The target is a putative bacterial N-acetyltransferase.

Target sequence: MTARFQDRRGRTVEVRPYRPEDRESLLQMYRTFDPAHRAQGIPPLHPLRLVEWVDLLTREGLNVVAIHAGRVVGHAVLMPERDGAYELAIFVHQDYQGAGIGARLIEAVLQVGRERGVRRVWLTVEPWNTRAIAAYRRAGFRRTAADPWEEVWELTLDAPTDQSCGS

Starting nanobody, numbered sequentially along its chain: EVKLVESGGGLVQPGGSLRLSCAASGSISDLNYVGWYRQTPGKQRDLVADIIIGDKIIYGDSVKGRFTISRDNTKNTVYLQMNSLKPEDTAVYYCYGRKLFRPAYWGQGTQVTVSS

Co-folded model of the target and the binder:
């Protein structure tokens, strides 16, 4: 589940499952997010809320990180919901955006989800985030709802064709 | 979409008690955060109490030991029990709910006035 690659700027990036020793580096990545890129107040700005949010995600979710030069530069998480679906969220530090890291995080976290028996995944995305939408579409997500501010995209993982069509 | 409606505000004397209720149109068990903020004119909203995913509770320092937050998932309602009220507790109290990766939902607010 660990993958190393060069991003589009030639940086060597490792994508792998989150480990407890990554906690401080993950927090530091979020503390350095550009406030202008915090869509809808996520990640939280307040220091206590940020720590609680990160600790909740890493405790309850399936988490994957992107590492460059020993530091977390991206994070993807699948968070369980009561109906058995999982919500996907992806965050890449602004200095590393536009370089293919997001797509690799999507691939990795969805693979972790498959291994853990995750069947239904959904996410929200702003309609103007065309780069993220393209990456979700390539990963197999389809749009299921939209309004002017927000789209909902969904993916069903690894249903065998005969089971899906066993009518 | 979750709509939040507060009730139970009013005028009360110092030392008194009030119970605020927040009824949700969607399931409150779908929210990762539910709680209460308050605001006095000209100031930012301050955290009063918050419940995070099931059972972790956080109180603002000025209300610890006097206020208790709870929820009833069968009635789809969040409560704030306010005891030993003081004049500085006078504010508009807002119900708040949030999913982890989406914007917060806010109620319209209910006025609490503590005055002798």
């Amino acid at each position: 589940m660990t993958a190393r690659f060069q991003d589009r700027r030639g940086r060597t990036v490792e994508v792998r499952p989150y480990r407890p020793e990554d906690r401080e580096s993950l927090l530091q990545m979020y503390r350095t997010f550009d406030p202008a890129h915090r869509a809808q107040g996520i990640p939280p700005l307040h220091p206590l809320r940020l720590v609680e949010w990160v600790d909740l995600l890493t405790r309850e979710g399936l988490n994957v990180v992107a590492i460059h030069a020993g530091r977390v530069v991206g994070h993807a998480v699948l968070m369980p919901e009561r109906d058995g679906a999982y919500e996907l969220a992806i965050f890449v530090h602004q200095d590393y955006q536009g370089a293919g890291i997001g797509a690799r995080l999507i691939e990795a976290v969805l693979q972790v989800g498959r291994e853990r028996g995750v069947r239904r995944v959904w996410l929200t995305v702003e309609p103007w985030n065309t780069r993220a939408i393209a990456a979700y579409r390539r990963a197999g997500f389809r749009r299921t709802a939209a309004d002017p501010w927000e789209e909902v995209w969904e993916l069903t993982l690894d249903a065998p064709t005969d089971q899906s069509c066993g009518s | 979409e979750v709509k939040l409606v507060e009730s139970g505000g009013g005028l009360v004397q110092p030392g008194g008690s009030l119970r605020l209720s927040c009824a949700a149109s969607g399931s409150i068990s779908d929210l990762n955060y539910v709680g209460w903020y308050r605001q006095t004119p000209g100031k930012q909203r301050d955290l009063v109490a918050d419940i995070i995913i099931g059972d972790k509770i956080i109180y603002g320092d000025s209300v610890k030991g006097r206020f208790t937050i709870s929820r009833d998932n069968t009635k789809n309602t969040v409560y704030l029990q306010m005891n030993s009220l003081k004049p500085e507790d006078t504010a508009v109290y807002y119900c708040y709910g949030r999913k982890l990766f989406r914007p917060a939902y806010w109620g319209q607010g209910t006025q609490v006035t503590v005055s002798s």

All structures and changes in binding here are computed predictions, not measurements.

## Step 1: Position 101

The binder's Phe101, in CDR3, nestles among the target's Trp53, Leu57, Val77, Met79, Glu87, Ala89 and Phe91. What does Phe101→Glu do?

Result: It brings a predicted loss, with no reliable pose. This pocket is mostly hydrophobic, and burying a carboxylate there, near the target's Glu87, is probably costly.

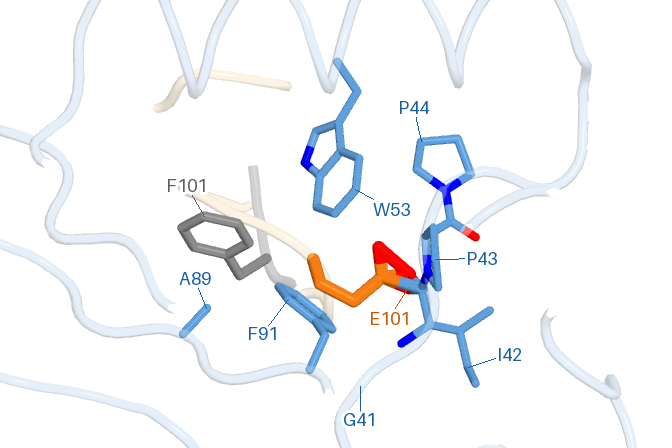
Phe101→Glu near the target's Trp53, Ala89 and Phe91, with the old side chain gray, the new one orange and target residues blue. Only one of the repeated predictions is pictured each time, with dashes for its possible hydrogen bonds; a bond that most other predictions lack is treated as absent in the text.

## Step 2: Position 52

In CDR2, Ile52 rests against the target's Glu52. How does Ile52→Ala fare?

Result: A predicted gain makes this the best design so far. Alanine only grazes the target's Arg49 and Glu52, but the binder's Tyr33, Leu47 and Ile58 now reach the target's Trp53, His46 and Leu48, respectively. The binder's Tyr37 and Ile53 each lose a contact. Trimming the side chain may let its neighbors settle closer.

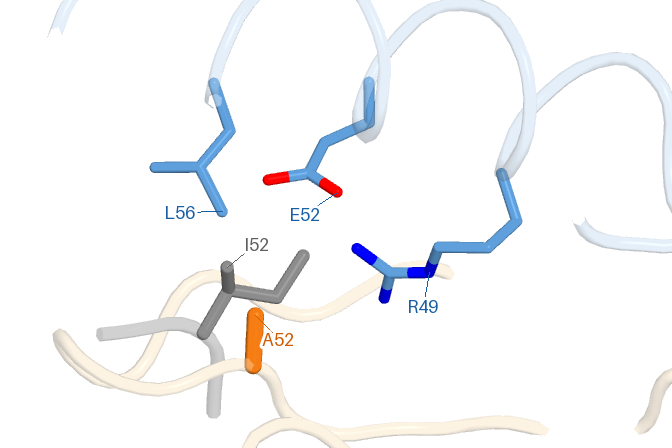
Ile52→Ala beside the target's Arg49, Glu52 and Leu56.

## Step 3: Positions 33, 50 and 101

The binder's Tyr33, in CDR1, touches the target's Arg49 and Trp53 and hydrogen-bonds to its Glu52. In CDR2, Asp50 forms a salt bridge with that arginine, while Phe101 fills its pocket. What follows from Tyr33→His + Asp50→Tyr + Phe101→Ile?

Result: The predicted loss is large, and the binder has no dependable placement. Both the salt bridge and the pocket's aromatic ring are removed, but the blame cannot be divided.

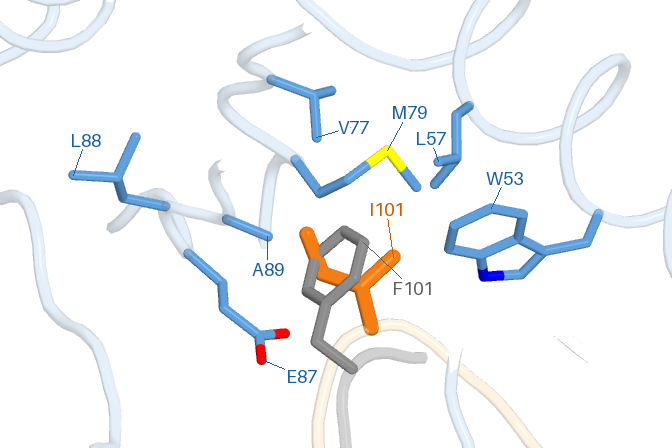
Phe101→Ile among the target's Trp53, Leu57, Met79 and Ala89.

## Step 4: Positions 56, 58 and 103

In CDR2, Lys56 touches the target's Glu52, and Ile58 its Leu48 and Arg49. CDR3's Pro103 lies against the target's Gln40. What about Lys56→Glu + Ile58→Lys + Pro103→Arg?

Result: The outcome is a predicted loss, despite new salt bridges from Glu56 to the target's Arg49 and from Lys58 to its Glu52. Glu56 also sits near that glutamate's like charge, Arg103 makes little contact, and the binder's Tyr33 leaves the target's Trp53. Repulsion and lost packing may outweigh the new pairs.

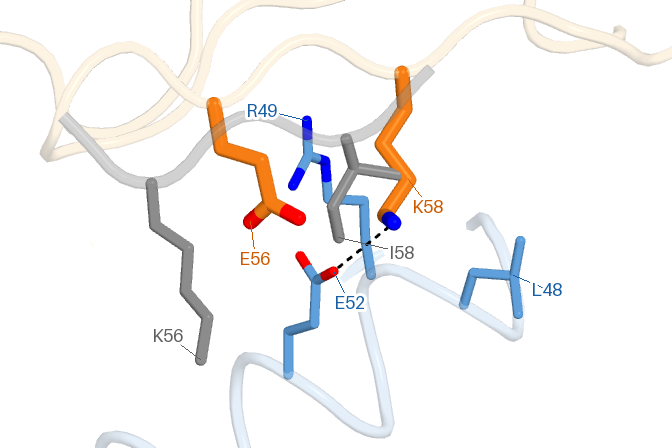
Lys56→Glu + Ile58→Lys near the target's Leu48, Arg49 and Glu52.

## Step 5: Positions 102 and 103

CDR3's Arg102 lies on the target's Trp122 and Thr124 and forms a salt bridge with its Glu150. Next door, Pro103 meets the target's Gln40. How does Arg102→Met + Pro103→Val turn out?

Result: The pair gives a large predicted loss. Methionine touches the target's Thr124 and Glu150 without a salt bridge, and valine only skims the surface. Losing proline's rigidity could matter, though neither swap is isolated.

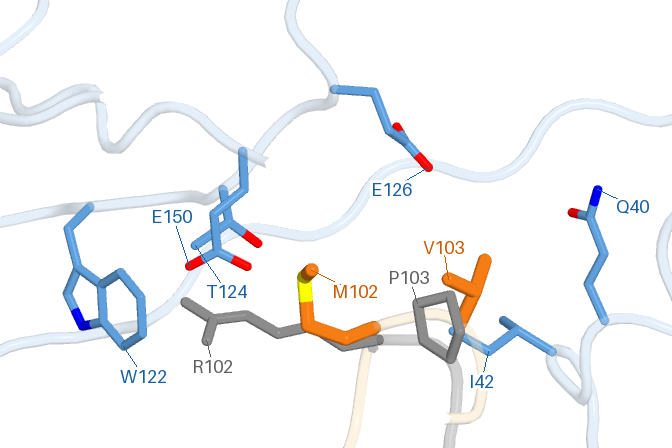
Arg102→Met + Pro103→Val near the target's Gln40, Thr124 and Glu150.

## Step 6: Position 50

The binder's Asp50 pairs with the target's Arg49. What happens with Asp50→Phe alone?

Result: No trustworthy pose emerges, and the predicted loss is large. A bulky, neutral ring cannot form the salt bridge and may crowd the arginine.

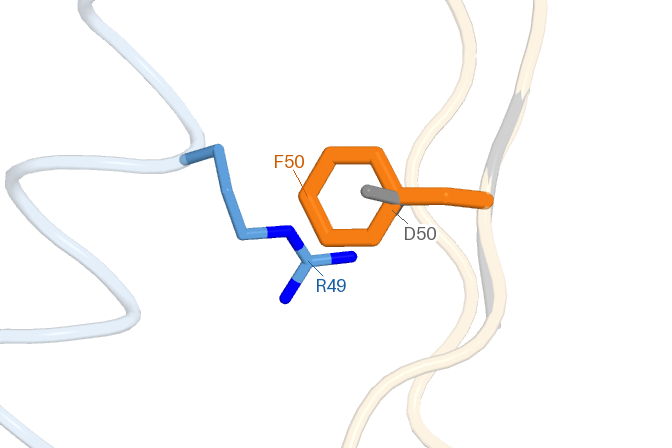
Asp50→Phe, overlaid on the earlier design's pose, beside the target's Arg49.

## Step 7: Position 102

The binder's Arg102 contacts the target's Trp122, Thr124 and Glu150. What is the effect of Arg102→Ser?

Result: Predicted binding is essentially unchanged, and the swap is not kept. Serine hardly reaches the target, while the binder's Ala104 gains a backbone hydrogen bond with the target's Gln40. The salt bridge seems dispensable, which casts suspicion on the proline swap in step 5, although methionine could also be responsible.

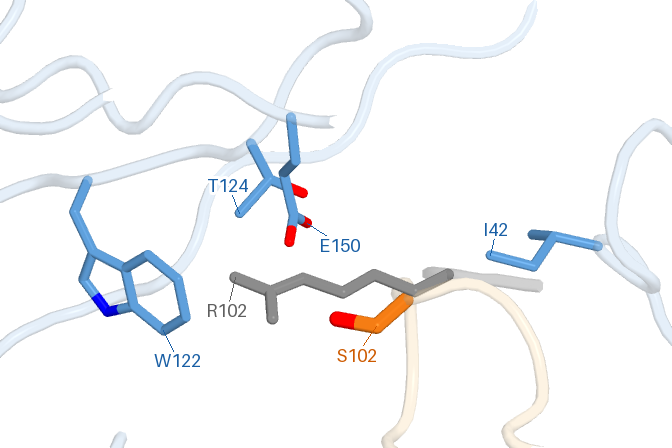
Arg102→Ser near the target's Trp122, Thr124 and Glu150.

## Step 8: Positions 50 and 102

The binder's Asp50 and Arg102 form salt bridges with the target's Arg49 and Glu150, respectively. Where does Asp50→Leu + Arg102→Lys lead?

Result: It leads to a large predicted loss and an unresolved pose. Lysine preserves the charge at a position that tolerates serine, so removing Asp50 is the likelier cause.

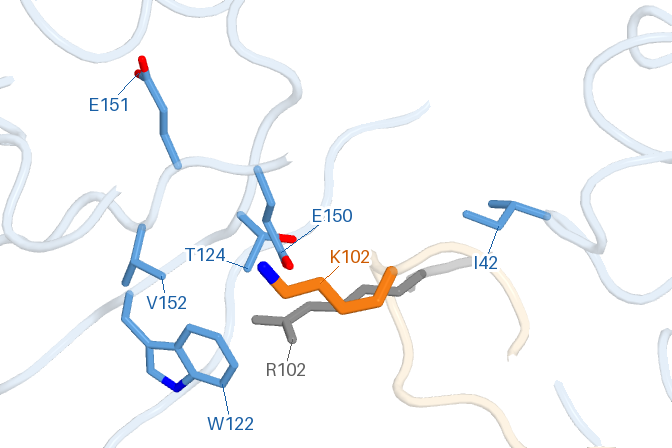
Arg102→Lys, overlaid on the earlier design's pose, near the target's Trp122, Thr124 and Glu150.

## Step 9: Position 98

CDR3's Arg98 presses against the target's Gly41 and hydrogen-bonds to its backbone. What does Arg98→Gln do?

Result: The swap yields a predicted gain and is carried forward. Glutamine only brushes the target's Gln40 and Ile42, and the binder's Arg102 loses touch with the target's Trp122. These contacts do not explain the gain.

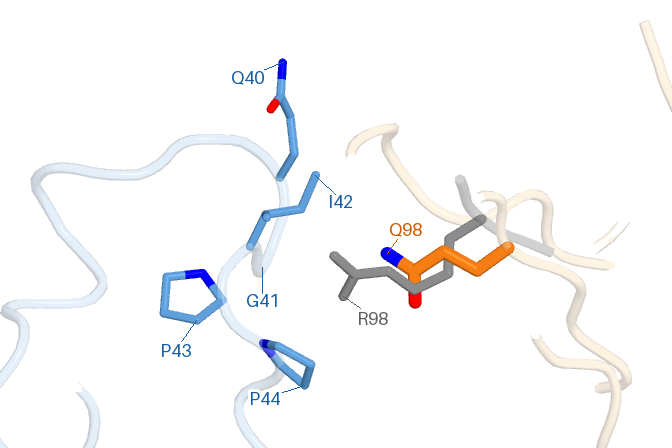
Arg98→Gln beside the target's Gln40, Gly41 and Ile42.

## Step 10: Position 101

The binder's Phe101 still occupies the pocket that includes the target's Trp53, Val77 and Phe91. How does Phe101→Tyr, which adds a hydroxyl, compare?

Result: A large loss is predicted. Tyrosine keeps the target's Leu57, Met79, Glu87 and Ala89 but loses its Trp53, Val77 and Phe91. The binder's Lys56 and Leu100 gain contacts without making up for it. The pocket probably cannot accommodate the polar tip.

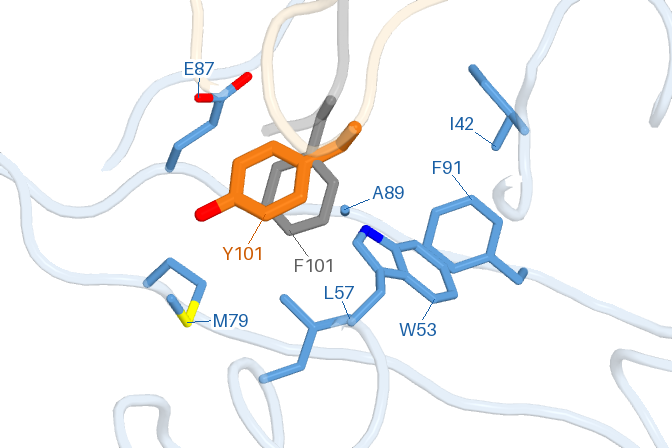
Phe101→Tyr among the target's Trp53, Leu57, Met79 and Phe91.

## Step 11: Position 100

CDR3's Leu100 leans on the target's Leu57 and Met79, and its backbone hydrogen-bonds to the target's Trp53. What comes of Leu100→Glu?

Result: This is a large predicted loss, even though glutamate keeps those contacts. The likely cost is stripping water from a charge to set it against hydrophobic side chains.

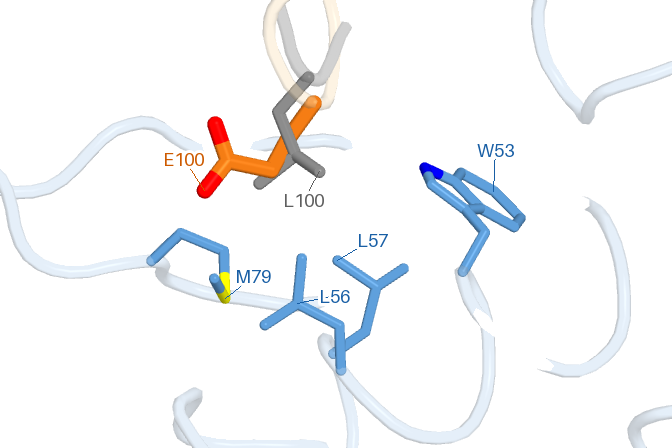
Leu100→Glu near the target's Trp53, Leu57 and Met79.

## Step 12: Positions 32, 58 and 102

CDR1's Asn32 has no consistent contact. The binder's Ile58 touches the target's Leu48, Arg49 and Glu52, and Arg102 meets the target's Thr124 and Glu150. What about Asn32→Tyr + Ile58→Leu + Arg102→Gly?

Result: Together they give a predicted gain, and all are kept. The pose shifts: Tyr32 reaches the target's Leu56, Leu58 covers its His46, Leu48 and Arg49, and Gly102 makes little contact. The binder's Tyr33 trades the target's Trp53 for Pro44, Tyr37 meets the target's Leu45, and Lys56's backbone bonds to the target's Arg49. Broader packing may explain the gain, but no single swap can be credited.

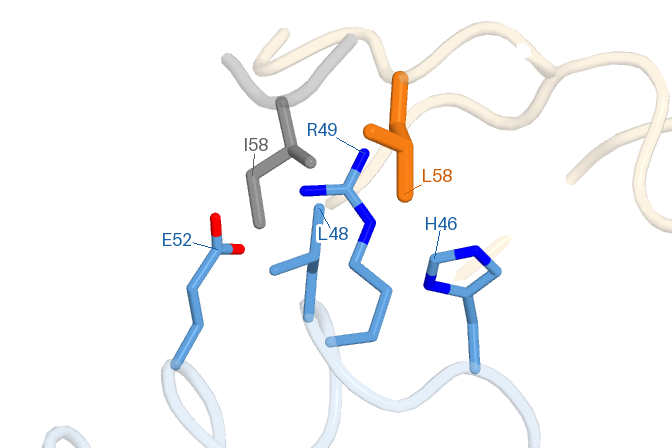
Ile58→Leu beside the target's His46, Leu48 and Arg49.

## Step 13: Positions 53 and 57

In CDR2, Ile53 now has no lasting contact, and Ile57 just grazes the target's Arg49. How does Ile53→Gly + Ile57→Leu fare?

Result: A predicted gain makes this the best design so far. Contacts at both positions stay the same. The binder's Ala52 settles against the target's Arg49, while Phe101 loses a backbone hydrogen bond with the target's Gly41. The contacts offer no clear reason, though glycine might ease the loop's turn.

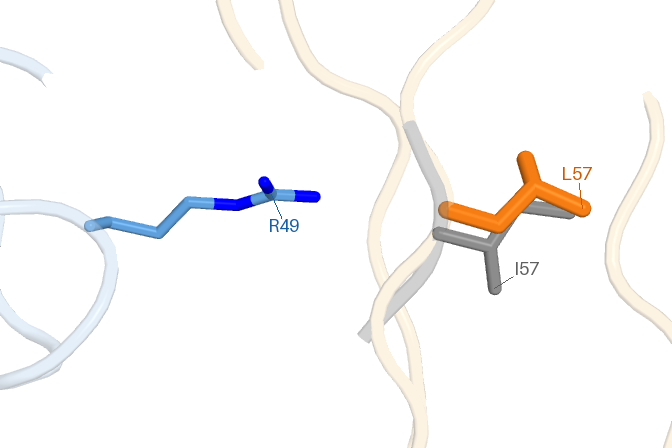
Ile57→Leu near the target's Arg49.

## Step 14: Positions 56, 58 and 101

The backbone of the binder's Lys56 bonds to the target's Arg49, Leu58 covers the target's His46, Leu48 and Arg49, and Phe101 fills its pocket. What follows from Lys56→Ser + Leu58→Thr + Phe101→Leu?

Result: The combination produces a predicted loss. Serine and threonine both add hydrogen bonds to the target's Arg49, but Thr58 gives up the packing, and Leu101 misses the target's Trp53 and Phe91. The polar gains probably do not repay the lost packing.

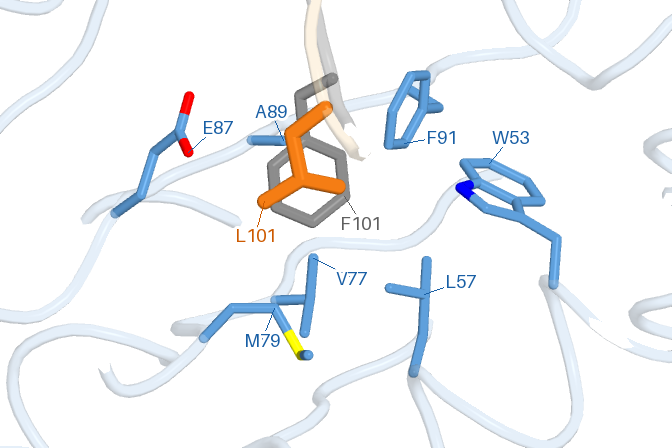
Phe101→Leu among the target's Trp53, Val77, Met79 and Phe91.

## Step 15: Positions 33, 98 and 101

The binder's Tyr33 rests on the target's Pro44 and Arg49, Gln98 now hydrogen-bonds to the backbone of the target's Ile42, and Phe101 sits in its pocket. What does Tyr33→Met + Gln98→Leu + Phe101→Val do?

Result: A loss is predicted. Methionine keeps tyrosine's partners, Leu98 exchanges the hydrogen bond for contact with the target's Pro44, and valine falls short of its Trp53, Val77 and Phe91. The binder's Lys99 also loses a salt bridge with the target's Glu150. An underfilled pocket is one plausible cause.

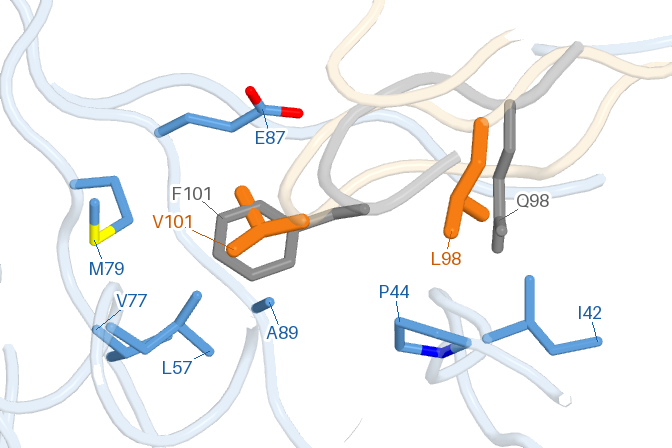
Gln98→Leu + Phe101→Val near the target's Ile42, Pro44, Leu57 and Met79.

## Step 16: Positions 32, 33 and 98

The binder's Tyr32 touches the target's Leu56, Tyr33 the target's Pro44 and Arg49, and Gln98 the target's Ile42 backbone. How does Tyr32→Phe + Tyr33→Arg + Gln98→Asn turn out?

Result: The predicted loss is large, and the pose moves. Phe32 adds contact with the target's Trp53, but Arg33 puts a positive charge beside the target's Arg49, and the shorter Asn98 lacks the hydrogen bond. The binder's Lys99 and Trp106 lose the target's Glu150 and Leu45, respectively. Repulsion may contribute, though no swap is isolated.

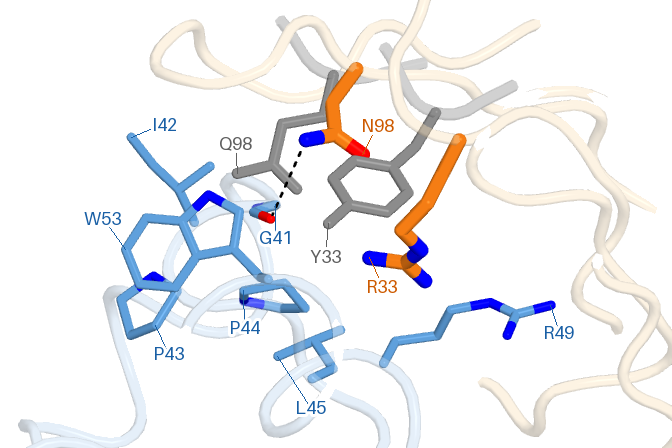
Tyr33→Arg + Gln98→Asn near the target's Ile42, Pro44 and Arg49.

## What the predictions favor

The best design overall comes from step 13 and carries Asn32→Tyr + Ile52→Ala + Ile53→Gly + Ile57→Leu + Ile58→Leu + Arg98→Gln + Arg102→Gly. It shows a large predicted gain over the start, with a confidently modelled interface.

Final sequence: EVKLVESGGGLVQPGGSLRLSCAASGSISDLYYVGWYRQTPGKQRDLVADIAGGDKLLYGDSVKGRFTISRDNTKNTVYLQMNSLKPEDTAVYYCYGQKLFGPAYWGQGTQVTVSS

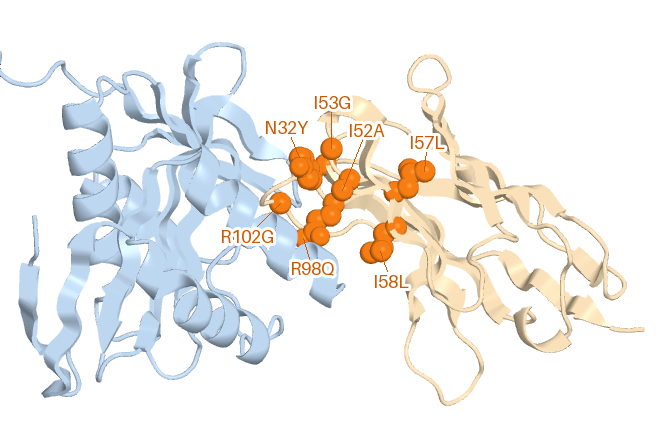
The final complex, with the target pale blue, the binder pale orange and side chains that differ from the start as orange spheres.

The predictions favor a binder with Phe101 filling the target's hydrophobic pocket, a nonpolar Leu100 beside it, and an acidic Asp50 paired with the target's Arg49. Around these anchors, they favor tyrosines at binder positions 32 and 33 and leucine at 58, spread over the target's surface from Pro44 to Leu56, although that evidence comes from combined swaps. Alanine suits binder position 52, glutamine suits 98, and 102 can be small.

The predictions disfavor burying charge at binder positions 100 or 101, adding a hydroxyl to Phe101, and replacing Asp50 with a bulky neutral residue. Less certainly, they argue against shrinking Phe101, replacing Pro103, placing a positive charge at position 33, and trading hydrophobic packing for extra polar contacts.